Side-chain replacements in a minibinder against an Enterobacter tetratricopeptide repeat protein

The surface that the binder covers lies near the C-terminal end of the target sequence, taken from an Enterobacter tetratricopeptide repeat protein. It is mostly helical, with tyrosines and a methionine exposed among acidic side chains. The binder, 84 residues long, meets it with helices 1 and 3. All structures and binding outcomes here come from computation, and none is measured.

Target sequence: MSAKGLGVEVDYHKAFEFYMKSALRNYAQAQNNVAFCYVSGQGVKKDYSKAMEWYLKAAQQNHAEAQNNIGVMYEKAEGIPQDYAQVMTWYLKAASNGNANAKKNIGNLYYYGKGVPQDYAKAMEWYESIKNTDIYLPE

Starting binder: DDDDDDLDEDDRRFLRAAARALRRRGGDDAAREAANALYRFFKSKPKSERDRRRRERIKRAFLKAFLNGDEAGLKSLAEELRRR

The two are predicted to dock like this:
């Protein structure tokens, strides 16, 4: 995401080099960023296999965004066959680590009946759990 | 006094989830009115497969409008449910 601006050539290659240096030092956020670069083709040729490798390194460190992104790769069949059992497994890991997008994604699985029977009550419960990570509950 | 002994099990689960969501969100008159209309509409068990599918469509419409903050959609749903 860095180096992006109107009328300025985005230096995705330089950004990727910075992320890679930190990722090799085992910083989970940098590993997640490197994986995203491989998914999107930003600063490096798109490569879903390498993206998964780097997401897994971050996810093994309980990086919640990386765990969610692995779930997305399975849901979108990005370099791997679609597998809703893996989707749910990874989204649940990310949600347990506080990732709001994962909670929304699980809600969507129930809302649309993807890999689980459609269940609007469960969908609503997952969507509302996002707001319960905020500071106030109505009494 | 909640009297939901005659409610269908799936309808009751949805209504309870909606009630919890409304308590946490607070203050949304259109969503509260739509949920009350749902409760009144679902007081008896579905009479047919067609009625059961209509209830699922209504749940879908409520959930979508509620999550998107669609006040007009919630009001329209409440009005539809009052007419039976």
């Amino acid at each position: 995401m860095s180096a992006k601006g109107l009328g300025v050539e985005v230096d995705y290659h330089k950004a990727f080099e910075f992320y890679m240096k930190s990722a090799l030092r085992n910083y989970a956020q940098a590993q997640n960023n490197v994986a995203f670069c491989y998914v999107s083709g930003q600063g490096v040729k798109k490569d879903y296999s390498k993206a998964m490798e780097w997401y897994l390194k971050a996810a093994q460190q309980n990086h919640a965004e990386a765990q969610n992104n692995i779930g997305v790769m399975y849901e979108k069949a990005e370099g791997i066959p679609q597998d809703y059992a893996q989707v749910m497994t990874w989204y649940l890991k990310a949600a347990s680590n506080g990732n709001a997008n994962a909670k929304k994604n699980i809600g969507n699985l129930y809302y649309y009946g993807k890999g689980v029977p459609q269940d609007y009550a469960k969908a609503m419960e997952w969507y509302e759990s996002i707001k319960n990570t905020d500071i106030y509950l109505p009494e | 006094d909640d009297d939901d002994d005659d409610l269908d099990e799936d309808d009751r689960r949805f209504l309870r989830a909606a009630a919890r969501a409304l308590r946490r969100r607070g203050g949304d008159d259109a969503a509260r009115e739509a949920a009350n209309a749902l409760y009144r509409f679902f007081k008896s068990k579905p009479k047919s497969e067609r009625d059961r599918r209509r209830r699922e469509r209504i749940k879908r419409a409520f959930l979508k409008a509620f999550l998107n903050g669609d006040e007009a959609g919630l009001k329209s749903l409440a009005e539809e449910l009052r007419r039976r």

Each design is made from, and compared with, the best one so far, called the template. Replacements are always in the binder.

1. R23E and R25E reverse the charges of two helix 1 arginines, neither of which touches the target consistently. Owing to this pair, the predicted complex weakens greatly, and the template stays. The model cannot place the variant reliably. Added negative charge may suit this acidic surface poorly, but the two effects cannot be separated here.

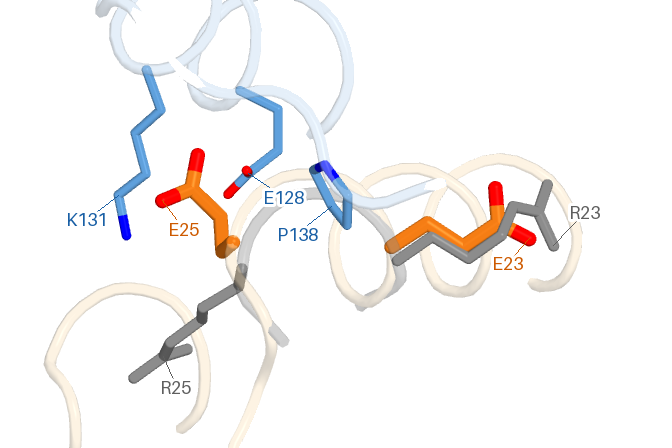
R23E and R25E overlaid on the template's pose near target E128, K131 and P138, with old side chains gray, new ones orange and target residues blue. Dashes in these pictures mark polar contacts in a single prediction; the discussion ignores those that don't recur across predictions.

2. A21H puts an imidazole ring on helix 1, where alanine rests against target E128. In the prediction, the variant looks like a worse binder than the template, and it is set aside. No dependable pose emerges; the helices may lie too close here to admit a ring.

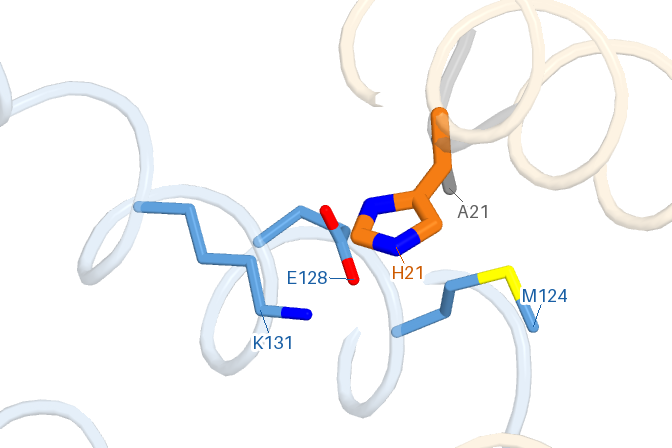
A21H overlaid on the template's pose, with target M124, E128 and K131.

3. F14H replaces the helix 1 phenylalanine that lies against target Y120, A121 and M124. The replacement is predicted to impair binding severely and is not kept. The binder's position becomes uncertain. Histidine is aromatic but smaller and more polar, and probably covers this nonpolar patch poorly.

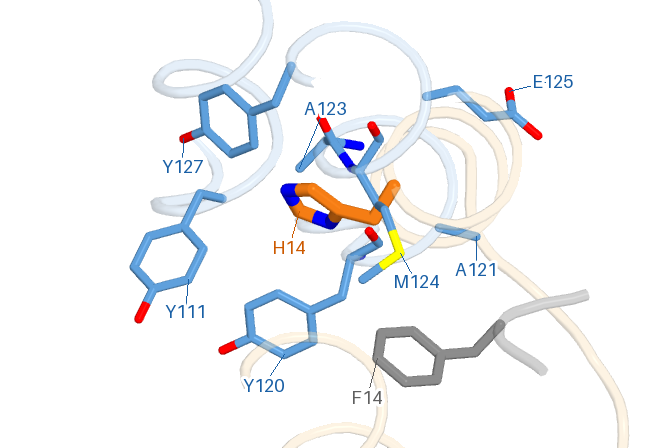
F14H overlaid on the template's pose, with target residues including Y120, A121 and M124.

4. A17Y enlarges a helix 1 alanine that touches target M124 and E125. Tyrosine at this point in the binder greatly weakens modelled binding, so alanine remains. The model settles on no clear arrangement, plausibly because a long side chain holds the facing helices apart.

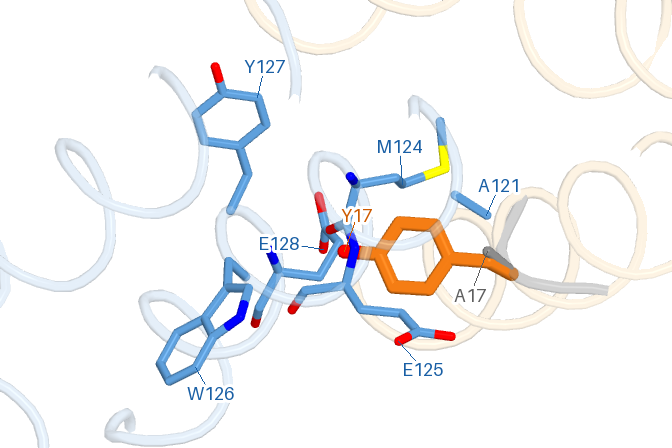
A17Y overlaid on the template's pose, with target residues including A121, M124 and E125.

5. L67W substitutes tryptophan for the helix 3 leucine that meets target Y127. The L67W form is expected to grip the target less tightly and is dropped. Its placement is unreliable, and the fused rings may be too large or the wrong shape for the space.

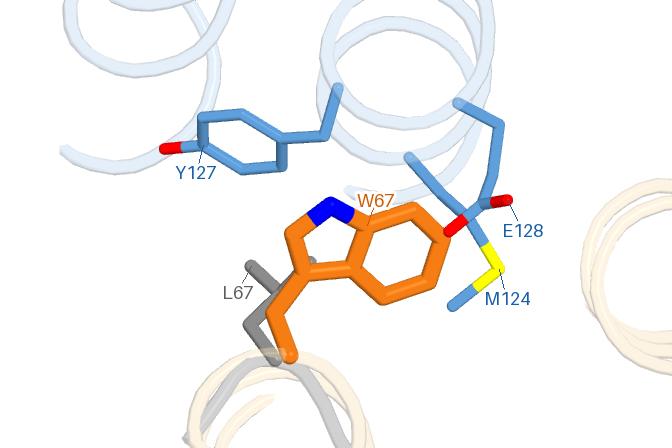
L67W overlaid on the template's pose, with target M124, Y127 and E128.

6. F14Q puts an amide in place of the ring that covers target Y120, A121 and M124. With this replacement the computed complex weakens sharply, and F14 is retained. Again there is no trustworthy pose. Taken with histidine, the result suggests that the patch disfavors polar side chains.

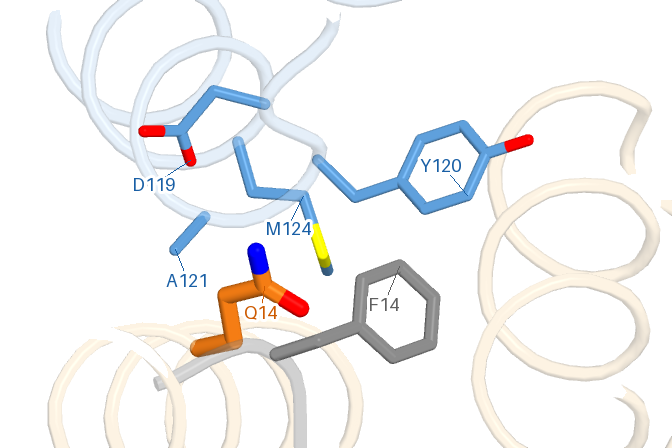
F14Q, with target D119, Y120, A121 and M124.

7. R23A shortens and neutralizes a helix 1 arginine that has no regular partner on the target. The variant looks like a far worse binder than the template in the model, and is discarded. It has no well-defined pose, and direct contacts do not explain the loss. Since both designs lacking R23 fare badly, it may contribute long-range attraction or support the binder's own fold.

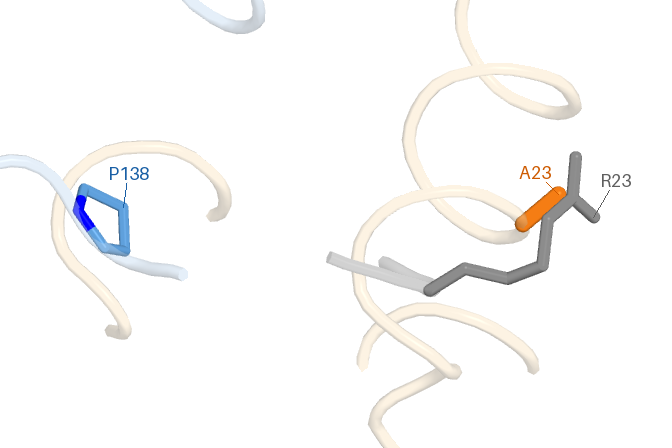
R23A, with target P138.

8. K59R exchanges one positive side chain for another on helix 3, where lysine lies against target Y120. The exchange impairs predicted binding, and lysine stays. The variant cannot be positioned with confidence. Charge is unchanged, so the broad guanidinium group may fit less well than the slender lysine.

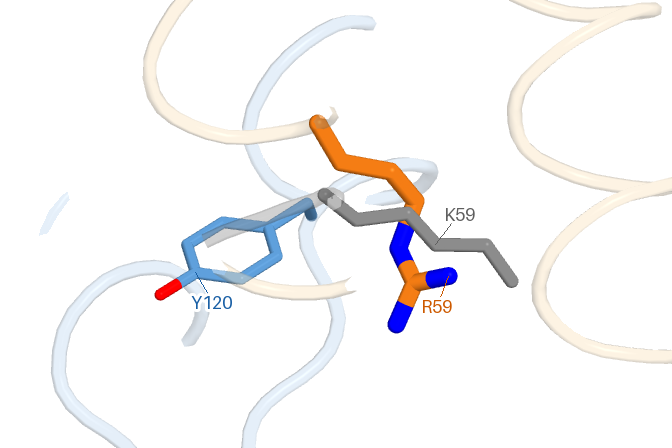
K59R, with target Y120.

9. F66M replaces a helix 3 phenylalanine that lacks persistent contact with the target. Methionine here weakens computed binding and is not adopted. No convincing pose results. The contacts offer no explanation, although the ring could help brace the binder's helices.

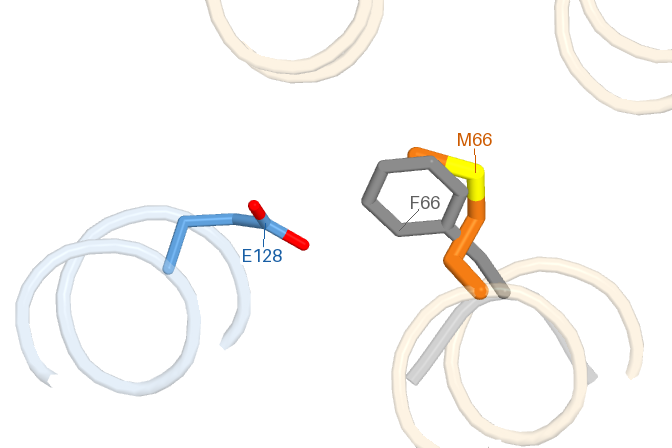
F66M, with target E128.

10. L63V shortens the helix 3 leucine that sits among target Y111, Y120, M124 and Y127. The L63V form is predicted to grip the target more tightly and becomes the template. Valine still touches Y111, M124 and Y127 but no longer Y120, and binder R60 loses its hydrogen bond to Y120. These losses do not account for a gain; perhaps the compact side chain lets the helix seat more comfortably.

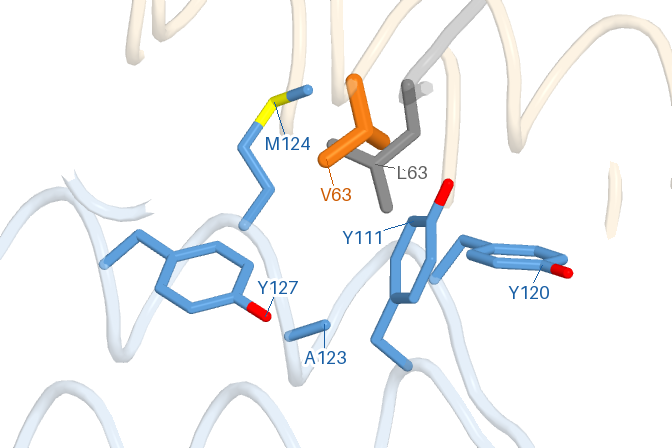
L63V, with target Y111, Y120, A123, M124 and Y127.

11. A17K introduces a long, positive side chain where alanine now touches target M124. As a result the modelled complex weakens greatly, and the template is unchanged. The binding arrangement is left in doubt. Lysine might have paired with nearby target E125, but its result resembles that of tyrosine, suggesting that size is the obstacle.

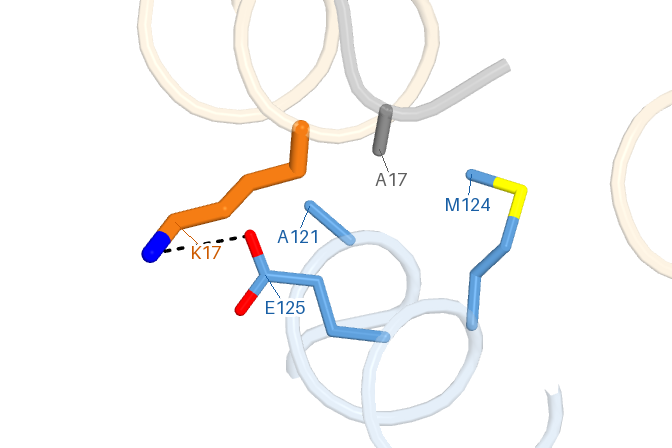
A17K, with target A121, M124 and E125.

12. F14L substitutes leucine for the phenylalanine that, in this template, contacts target Y120 and A121. The variant looks like a worse binder by prediction and is not carried forward. Leucine reaches Y120 and M124 but leaves A121, while binder V63 loses touch with Y127. Unlike the polar replacements it preserves a defined interface, so nonpolar character appears to matter, with the broad ring fitting best.

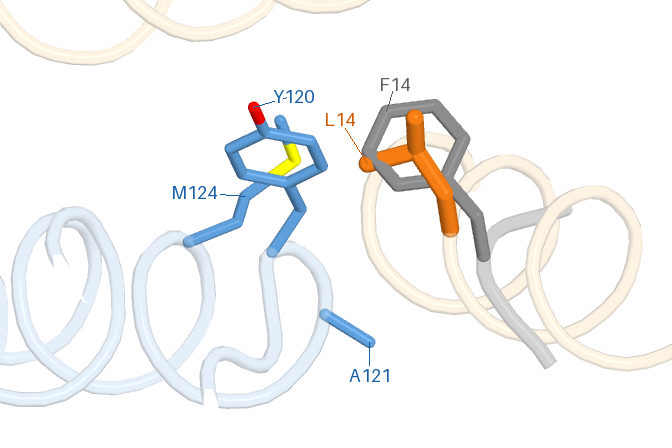
F14L, with target Y120, A121 and M124.

13. E56Q and R60K change helix 3 together. E56 only grazes target Y120, whereas R60 lies against Y111 and Y120 and makes a backbone hydrogen bond with Y111. The pair improves predicted binding and enters the template alongside L63V. Q56 now rests on Y120, and K60 preserves the arginine's contacts, hydrogen bond included. Removing a negative charge near an acidic surface could help, but neither replacement is tested alone, so neither can be credited.

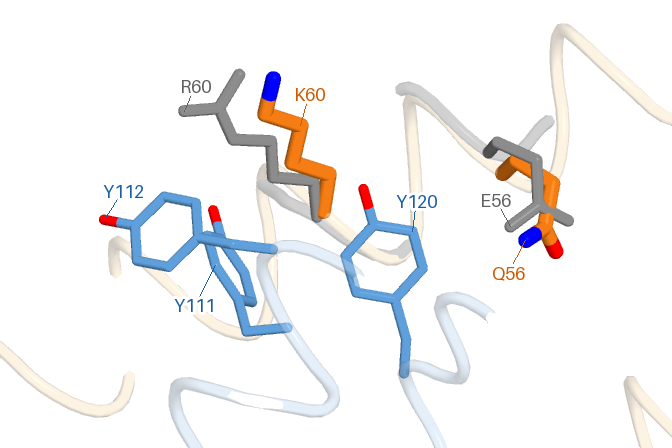
E56Q and R60K, with target Y111, Y112 and Y120.

14. L67F places a phenyl ring where leucine touches target Y127. This replacement in the binder strengthens modelled binding and joins the template. F67 spans M124, Y127, E128 and I135. Binder F14 and A18 also gain contact with M124, F66 loses it, and R25 forms a hydrogen bond to the backbone of target I130. A single ring seems to fill space that leucine leaves open, without the bulk of tryptophan, although tryptophan was tried on an earlier template.

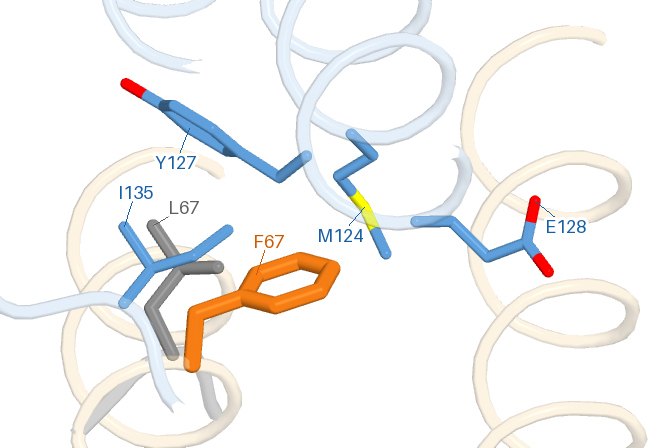
L67F, with the previous binder overlaid on the new pose beside target M124, Y127, E128 and I135.

15. K59F exchanges the lysine lying against target Y120 for an aromatic residue. The K59F form is expected to grip the target far less tightly, so K59 is kept. No reliable pose is found. As with arginine, a broader side chain may be unwelcome, and here the positive charge is lost too.

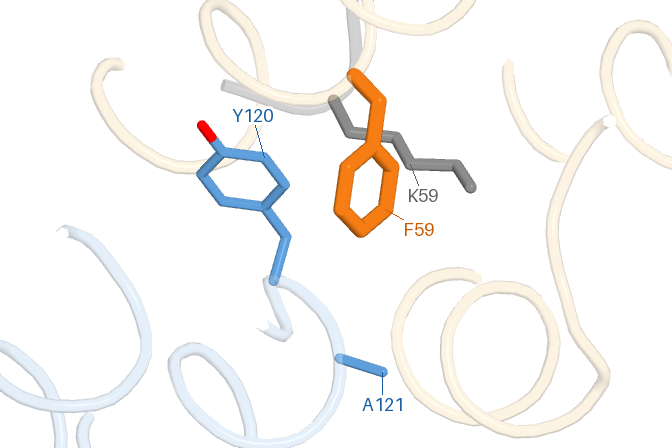
K59F overlaid on the template's pose, with target Y120 and A121.

16. F62W and K64H alter helix 3 residues that touch target M124 and L137, respectively. Owing to the two together, the predicted complex weakens, and neither is kept. W62 still meets M124, while H64 leaves L137 to contact target E139 and form a hydrogen bond with it. That bond evidently brings no net gain. Crowding by tryptophan or loss of lysine's contact and charge could be responsible.

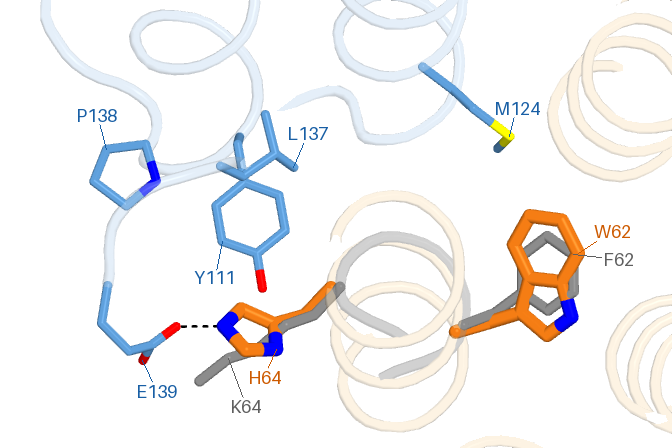
F62W and K64H, with target Y111, M124, L137, P138 and E139.

The best design overall is design 14, which carries E56Q, R60K, L63V and L67F. Its interface is modelled with confidence, and it is predicted to bind far better than the starting binder.

Final binder: DDDDDDLDEDDRRFLRAAARALRRRGGDDAAREAANALYRFFKSKPKSERDRRRRQRIKKAFVKAFFNGDEAGLKSLAEELRRR

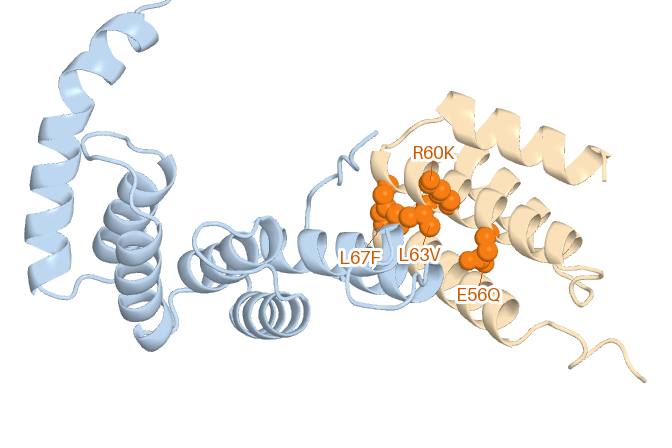
The final complex, with the target pale blue, the binder pale orange and side chains that differ from the start shown as orange spheres.

For this target, the predictions favor closely fitted nonpolar side chains over Y111, Y120, M124 and Y127. On the binder, that means phenylalanine at 14 and 67, a compact valine at 63, and small alanines at 17 and 21, with F62 and F66 retained. The favored neighbors of target Y120 are lysine at 59 and the Q56 and K60 pair.

Polar contacts border this core in the final model. Binder R13 and R24 form salt bridges with target D119 and E128, R25 makes hydrogen bonds to the backbone of Y127, I130 and T133, and N68 makes one to the backbone of L137. Of these binder residues, only R25 is varied, and never alone. The predictions disfavor polar residues at 14, bulk at 17 and 21, arginine or phenylalanine at 59, tryptophan at 67, and F62W combined with K64H. They also favor keeping R23, even though it has no lasting contact with the target.